Target, a DUF433 domain-containing protein from Rhodohalobacter: MAPGNNPIEKRKDVLGGTPVFKSTRVPVSTFFEYLELGHTINDFLNDFPTVSREQAIQVLEKFKDQLLQPQ

Starting binder, a nanobody: QVQLVESGGGLVQAGGSLRLSCAASGYTDSILMMGWFRQAPGKEREGVAAMLVFIGRTLYADSVKGRFTISRDKGKNTVYLQMDSLKPEDTATYYCAAFLLSDLVTNEYHWGQGTQVTVSS

Structure prediction before any mutation:
């Protein structure tokens, strides 16, 4: 089964509506903070095992697809 | 709701320089990217330069590499586009764009009103 076409969700009852990885309580901002500090995707996944590699990759691909491309 | 305000456009001779600025305000989550797009009459809007804000990486369209430089004001969400060695082909309306973390859910850019750049030969 392909997951939904969106690996990210916002729910009011999860961290005040902060964007999280779908079906988790892990903020997407935490992932980008890891990358900012020079950590690897594996470092992040080890620390936040409820997030799948597929979800993390999907977020990066969605972000990459938006760079310098008009919608 | 984010607001983007561009400034610095104008008329300049070929070979000249201009500096555009864009200030972001009113955002409620992290800005992932700020950048510049342009649209000439009769053409599609195209990407020019982008700053990946929290990793500091910059990207440029091939047509402007070596001539345009994107930069960011430390401590503020203001980006600049230094445009050197301008050519008549650079004539366009230049739009500031921002992509916030929550936009990964909606897949939607936020746009400024645009500033006109006209390069005469």
């Amino acid at each position: 089964m392909a997951p939904g076409n969106n690996p990210i969700e916002k729910r009011k009852d999860v961290l005040g509506g902060t964007p999280v990885f779908k079906s988790t309580r892990v903020p997407v901002s935490t992932f980008f903070e890891y990358l900012e500090l020079g950590h690897t995707i594996n470092d992040f996944l080890n620390d936040f095992p409820t997030v799948s590699r597929e979800q993390a990759i999907q977020v990066l691909e969605k972000f990459k697809d938006q760079l310098l491309q008009p919608q | 709701q984010v607001q983007l305000v561009e400034s610095g456009g104008g008329l300049v001779q070929a070979g000249g320089s201009l500096r555009l600025s864009c200030a972001a305000s009113g955002y409620t989550d992290s800005i992932l990217m700020m950048g510049w797009f342009r649209q000439a009459p009769g053409k599609e809007r195209e990407g020019v330069a982008a700053m990946l804000v929290f990793i500091g990486r910059t990207l440029y369209a091939d047509s402007v590499k070596g001539r345009f430089t994107i930069s960011r004001d430390k401590g503020k969400n203001t980006v600049y586009l230094q445009m050197d060695s301008l050519k008549p082909e650079d004539t366009a309306t230049y739009y500031c764009a921002a992509f916030l973390l929550s936009d990964l859910v909606t897949n939607e850019y936020h746009w400024g009103q645009g500033t006109q750049v006209t390069v005469s030969s």

The target site combined helical residues, including Phe32, Leu35, Lys62, Phe63, Gln66 and Leu67, with loop residues such as Ile8, Lys10, Pro19 and Gln71. Numbering runs sequentially along each chain, not by an antibody scheme. All structures and binding outcomes here were computed, not measured. Each mutant was compared with the best design up to that point, the parent sequence.

The first mutant changed the binder's tyrosine 109 to leucine in CDR3. The tyrosine had no assignable contacts, since the starting design lacked a reliable pose. With this edit, the modelled complex seemed far more tightly bound, and it became the parent sequence. Leu109 lay against the target's Gln66. A smaller, more flexible side chain may have let the loop settle, though that contact hardly explains so large a gain.

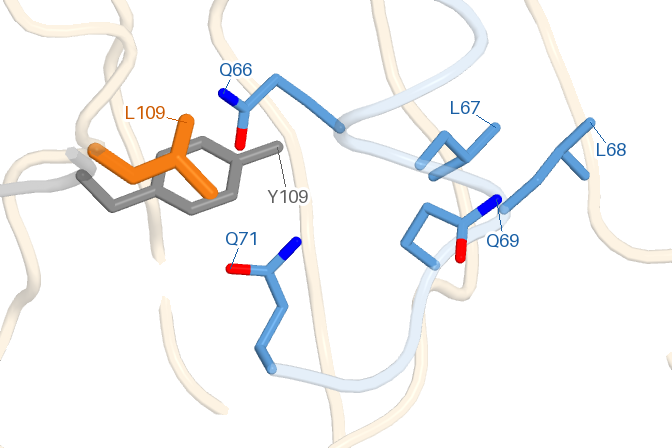
Tyrosine 109 to leucine near the target's Gln66 and Gln71, with the old side chain gray, the new one orange and target residues blue. In every panel, a dashed line is a polar contact in that particular model; only those that persist from model to model count as bonds in the text.

Next came leucine 32 to valine in CDR1, with valine 105 to tyrosine and asparagine 107 to histidine in CDR3. Leu32 had touched the target's Phe32 and Phe63, Val105 its Asn6 and Lys10, and Asn107 had hydrogen-bonded to its Lys62 and Gln66. This mutant was predicted to be far less able to bind and was dropped. No dependable pose emerged. Shorter reach at 32 or crowding at 105 could have contributed.

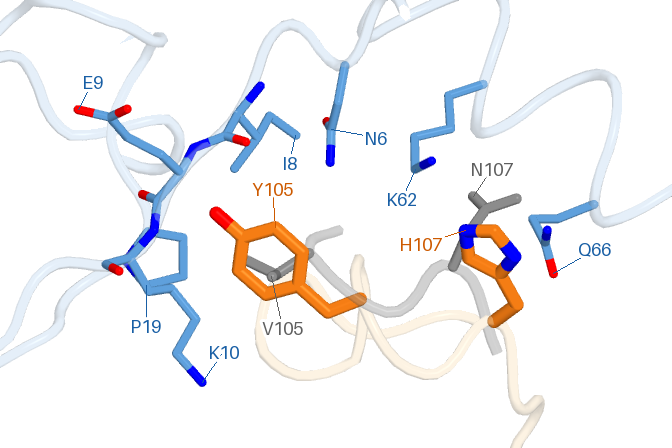
Valine 105 to tyrosine and asparagine 107 to histidine beside the target's Asn6, Lys10, Lys62 and Gln66.

Another CDR3 mutant paired leucine 101 to asparagine with serine 102 to glutamate. The leucine had rested on the target's Ser29 and Phe32, while the serine grazed Pro19. Introduced into the parent sequence, the pair produced a predicted gain in binding and was kept. Asn101 made only light contact, but Glu102's backbone hydrogen-bonded to the target's Lys10, and the binder's Leu104 reached Pro19. Some contacts elsewhere disappeared. The loop may have seated better, though neither edit was tested alone.

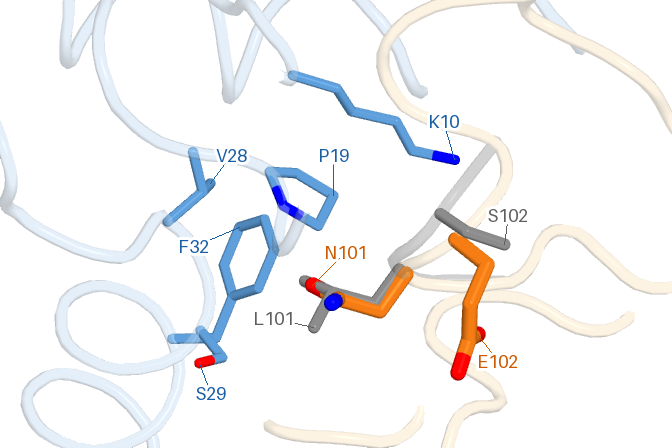
Leucine 101 to asparagine and serine 102 to glutamate near the target's Lys10, Pro19, Ser29 and Phe32.

Phenylalanine 54 to histidine and isoleucine 55 to tyrosine, both in CDR2, came with glutamate 102 to histidine. Phe54 had covered the target's Phe32, Leu35 and Phe63, Ile55 touched Leu35, and Glu102 held the backbone bond to Lys10. The computed consequence for complex formation was a large loss, so the parent sequence stayed. There was no trustworthy pose, but more polar rings plausibly suited that greasy patch poorly.

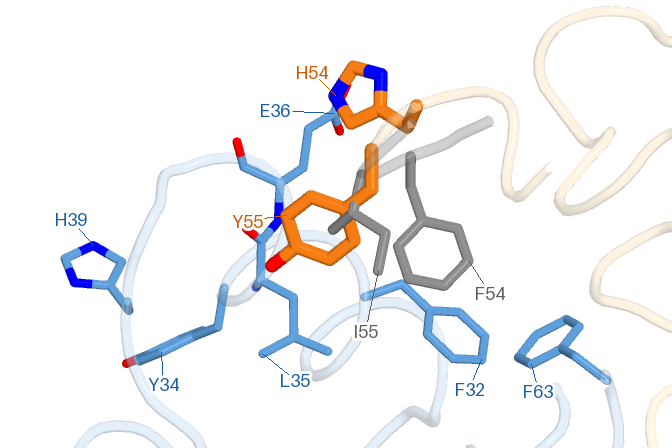
Phenylalanine 54 to histidine and isoleucine 55 to tyrosine, overlaid on the parent's pose by the target's Phe32, Leu35 and Phe63.

A mutant with threonine 58 to alanine in CDR2, plus phenylalanine 99 to valine and asparagine 107 to tyrosine in CDR3, was built next. Thr58 had no consistent contact, Phe99 touched the target's Phe63 and Gln66, and Asn107 bonded to Lys62 and Gln66. It was predicted to be much the stronger binder, and all three edits were carried forward. Ala58 made no lasting contact either, and Val99 kept Phe63. Tyr107 packed against the target's Ile8, Lys62, Phe63 and Gln66, retained the backbone bond to Gln66, and hydrogen-bonded to the backbone of Val59. A ring that fills space while offering a hydroxyl looked the likeliest contributor.

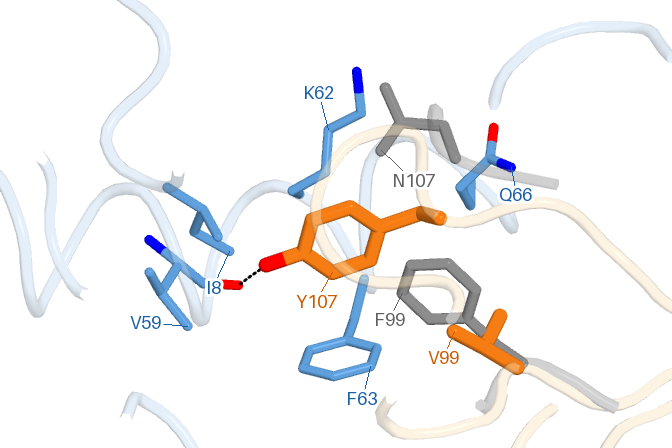
Asparagine 107 to tyrosine and phenylalanine 99 to valine among the target's Ile8, Val59, Lys62, Phe63 and Gln66.

Then came valine 99 to leucine and asparagine 101 to leucine. Val99 had touched the target's Phe63, and Asn101 brushed Pro19, Ser29 and Phe32. The binder bearing both was expected to engage the target less tightly and was set aside. Leu99 still met Phe63 and Leu101 packed on Ser29 and Phe32, but the binder's Leu104 lost Pro19. The added bulk may have nudged the loop out of place.

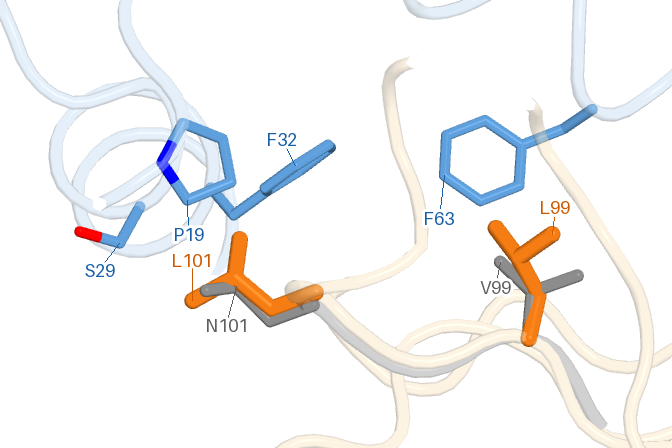
Valine 99 to leucine and asparagine 101 to leucine near the target's Pro19, Ser29, Phe32 and Phe63.

A single edit returned tyrosine 107 to asparagine, removing the ring that spanned the target's Ile8, Lys62, Phe63 and Gln66. The modelled complex seemed far more loosely bound, so the tyrosine stayed. Asn107 hydrogen-bonded to Lys62 and Gln66 but lost the packing and the Val59 bond, while the binder's Leu104 traded Pro19 for Lys62 and Phe63. This isolated the tyrosine's contribution, suggesting that polar bonds alone could not replace it.

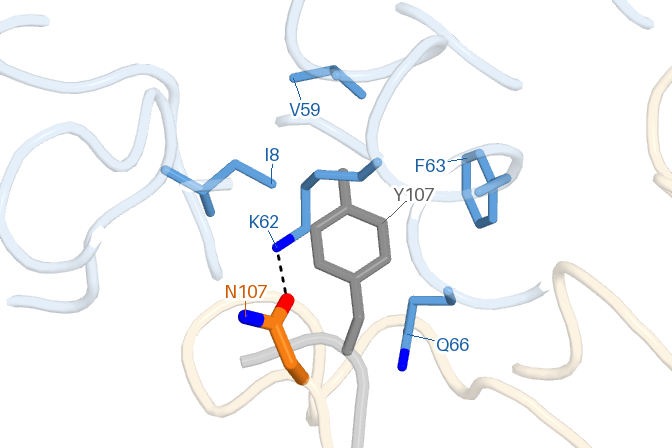
Tyrosine 107 to asparagine beside the target's Ile8, Val59, Lys62, Phe63 and Gln66.

Tyrosine 107 to glutamine placed a longer amide where the ring had reached the target's Ile8 and Val59. This mutant was predicted to be much less able to bind and was not kept. No reliable pose formed. Glutamine can hydrogen-bond, but presumably lacked the ring's broad packing surface.

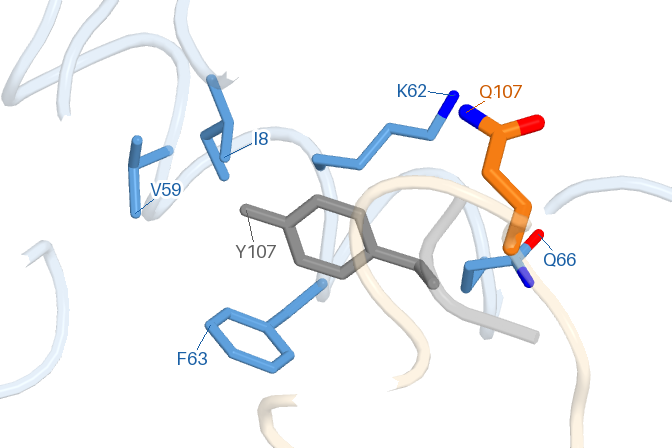
Tyrosine 107 to glutamine, overlaid on the parent's pose near the target's Ile8, Val59 and Phe63.

The next mutant combined leucine 59 to glycine in CDR2, valine 105 to threonine and leucine 109 to valine. Leu59 had touched the target's Lys64, Val105 its Asn6, Glu9 and Lys10, and Leu109 by now its Gln71. Together they produced a large predicted loss in binding, leaving the parent sequence unchanged. The pose was unresolved. Each edit removed nonpolar surface, which may have mattered.

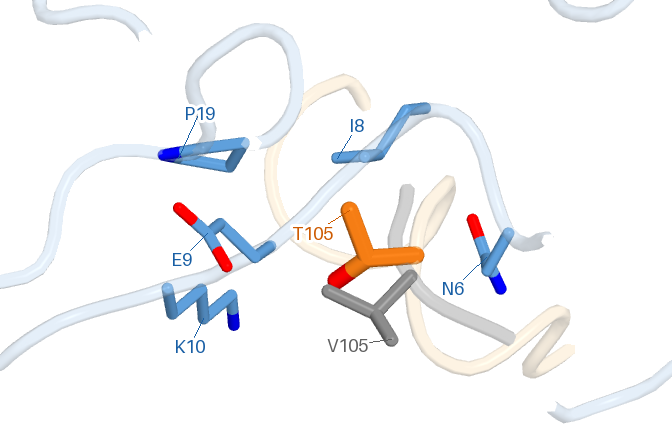
Valine 105 to threonine, overlaid on the parent's pose by the target's Asn6, Glu9 and Lys10.

Valine 105 to threonine was also tried with leucine 32 to valine and isoleucine 55 to methionine. Val105 had lain along the target's Glu9 and Lys10, Leu32 against its Phe32 and Phe63, and Ile55 against Leu35. The computed effect on complex formation was a steep loss, and the mutant was dropped. It had no settled pose. All three residues stayed similar in size, hinting at a close fit somewhere among them.

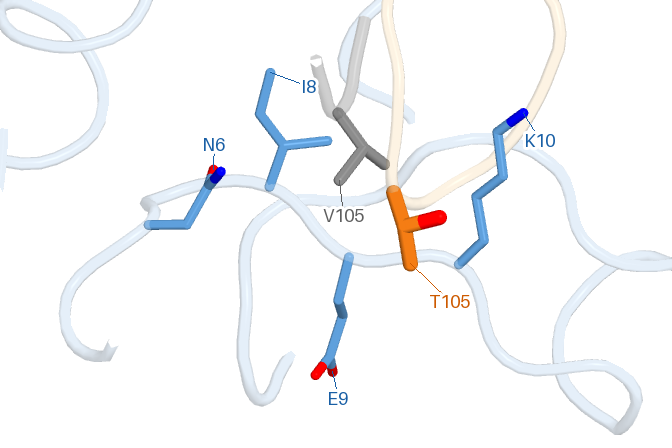
Valine 105 to threonine, superposed on the parent's pose near the target's Asn6, Ile8, Glu9 and Lys10.

Asparagine 101 to arginine, tyrosine 107 to lysine and leucine 109 to isoleucine followed. Asn101 had skimmed the target's Pro19, Ser29 and Phe32, Tyr107 lay between Ile8 and Lys62, and Leu109 touched Gln71. This was predicted to be by far the weaker binder and was discarded. No credible pose appeared. Besides losing the ring, it added positive charge near the target's lysines, a possible source of repulsion.

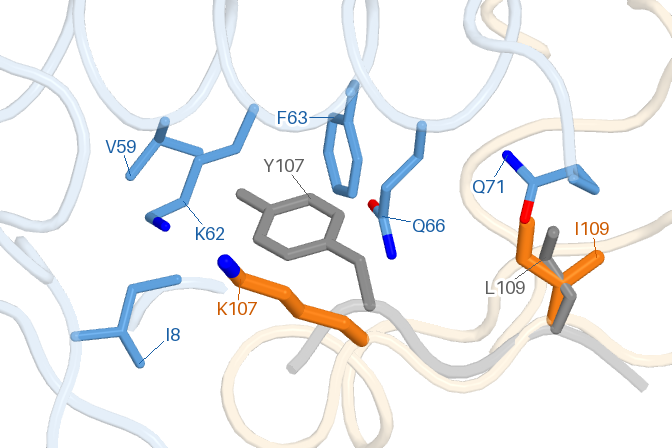
Tyrosine 107 to lysine and leucine 109 to isoleucine near the target's Lys62, Phe63 and Gln71.

Leucine 104 to proline altered a CDR3 residue nestled among the target's Ile8, Pro19, Val28 and Phe32. The binder bearing it was expected to engage far less tightly, so the leucine stayed. The pose became uncertain. Proline has less reach and constrains the backbone, so it probably underfilled this hydrophobic pocket, bent the loop, or both.

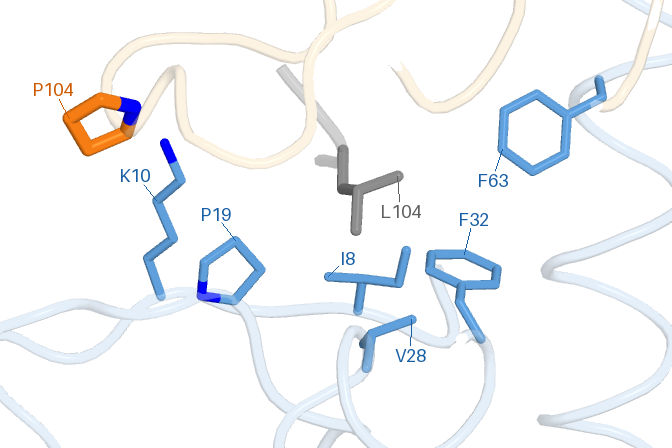
Leucine 104 to proline, overlaid on the parent's pose among the target's Ile8, Pro19, Val28 and Phe32.

Another mutant took leucine 32 to phenylalanine, threonine 106 to histidine and tyrosine 107 to threonine. Leu32 had met the target's Phe32 and Phe63, Thr106 grazed Gln66, and Tyr107 spanned Ile8 to Gln66. The modelled complex seemed much looser, and the parent sequence stood. With no firm pose to inspect, the missing tyrosine was the main suspect.

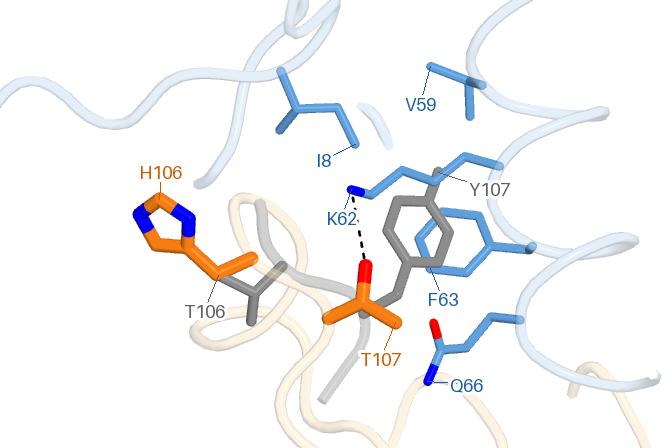
Threonine 106 to histidine and tyrosine 107 to threonine near the target's Lys62, Phe63 and Gln66.

Leucine 32 to phenylalanine was then paired with tyrosine 107 to alanine, changing two residues that had both touched the target's Phe63. The mutant was predicted to be far less able to bind and was dropped. The binder's new Phe32 kept the leucine's partners, but Ala107 retained only the backbone bond to Gln66. CDR2 also shifted, with Phe54 leaving the target's Leu35 and Leu60 for Glu33. A ring at 32 evidently did not make up for the one lost at 107.

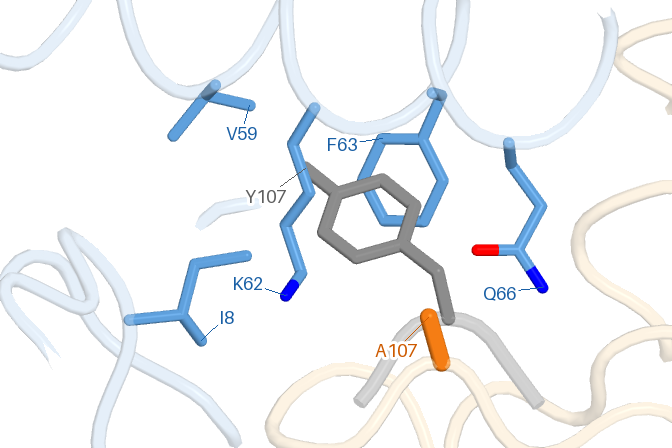
Tyrosine 107 to alanine beside the target's Ile8, Val59, Lys62, Phe63 and Gln66.

Valine 99 to leucine and asparagine 101 to leucine returned alongside tyrosine 107 to methionine. Val99 and Tyr107 had shared the target's Phe63, while Asn101 lightly touched Pro19, Ser29 and Phe32. In the parent sequence, these edits produced a predicted loss in binding and were not kept. Both leucines packed on those same partners. Met107 held Lys62 and Gln66 but missed Ile8, Val59 and Phe63. The drop was milder than with other tyrosine replacements, so methionine may have partly substituted, although the leucines clouded that comparison.

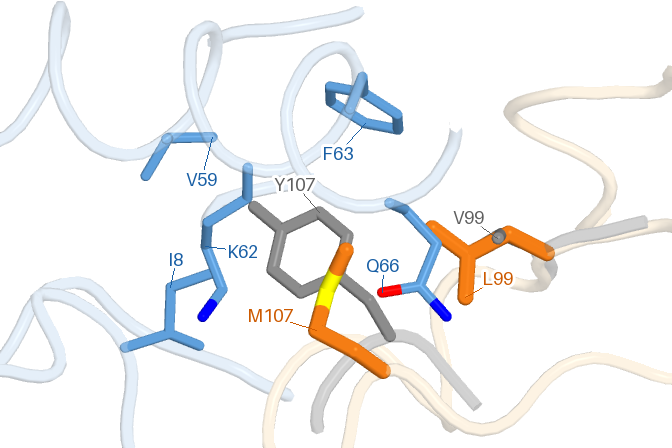
Tyrosine 107 to methionine and valine 99 to leucine near the target's Lys62, Phe63 and Gln66.

Leucine 32 to asparagine and methionine 33 to phenylalanine in CDR1 came with phenylalanine 54 to valine. All three had touched the target's Phe63, with Phe54 also covering its Phe32, Leu35 and Leu60. The computed result for complex formation was a heavy loss, and the parent sequence remained. No convincing pose was found. An amide at 32 and a smaller residue at 54 likely left the hydrophobic face poorly covered.

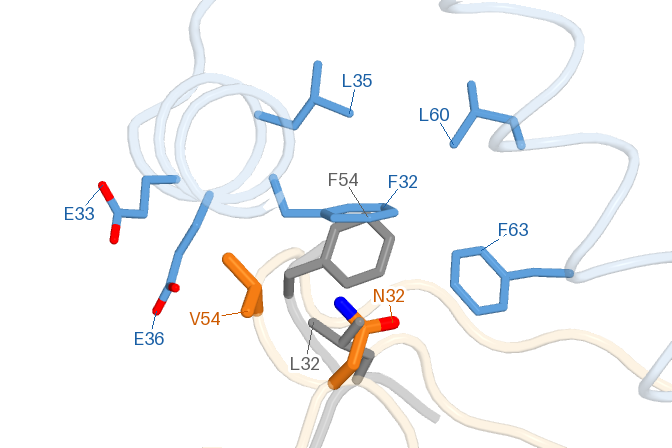
Phenylalanine 54 to valine and leucine 32 to asparagine against the target's Phe32, Leu35, Leu60 and Phe63.

A further mutant joined tyrosine 107 to leucine with leucine 109 to phenylalanine. Tyr107 had packed around the target's Phe63 and bonded to Val59, and Leu109 rested on Gln71. It was predicted to be much the weaker binder and was dropped, again without a reliable pose. Leucine lacked the tyrosine's reach and hydroxyl, and restoring a ring at 109 may also have hurt.

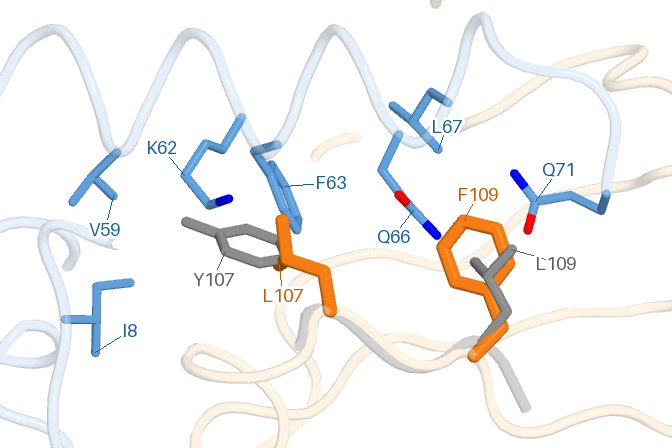
Tyrosine 107 to leucine and leucine 109 to phenylalanine near the target's Val59, Phe63, Gln66 and Gln71.

The best design overall carried Ala58, Val99, Asn101, Glu102, Tyr107 and Leu109, and was predicted to bind far better than the start, with a confidently modelled interface.

Its sequence: QVQLVESGGGLVQAGGSLRLSCAASGYTDSILMMGWFRQAPGKEREGVAAMLVFIGRALYADSVKGRFTISRDKGKNTVYLQMDSLKPEDTATYYCAAVLNEDLVTYELHWGQGTQVTVSS

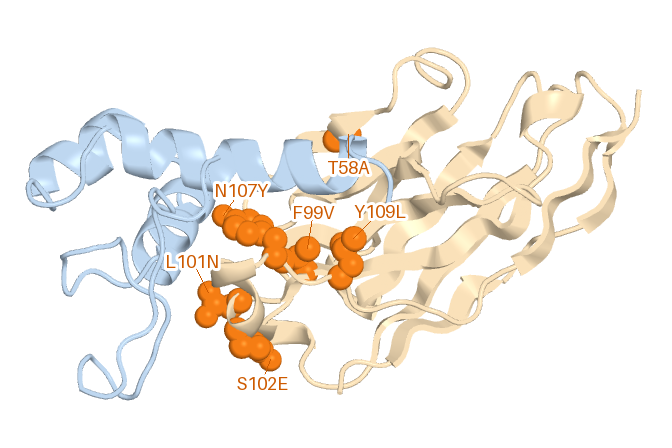
The final complex, with the target pale blue, the binder pale orange and the changed side chains as orange spheres.

The predictions favored a binder that covered the target's hydrophobic face around Phe32, Leu35 and Phe63 and anchored CDR3 beside it. Single edits gave the firmest evidence: tyrosine at binder position 107 for ring packing and a hydrogen bond to the target's Val59 backbone, leucine at 104 for the pocket by Ile8 and Pro19, and leucine over tyrosine at 109.

Combined edits pointed, less certainly, to keeping the binder's Leu32, Met33, Phe54 and Ile55 on the hydrophobic face, Val99 and Asn101 rather than two leucines, and Glu102 and Val105 along the target's loop at Lys10. The binder's framework added contacts with the target's Leu67, Pro70 and Gln71, but was never varied. The predictions argued against replacing Tyr107, putting proline at 104, and, more tentatively, bringing smaller or polar residues onto the hydrophobic face or positive charge near the target's lysines.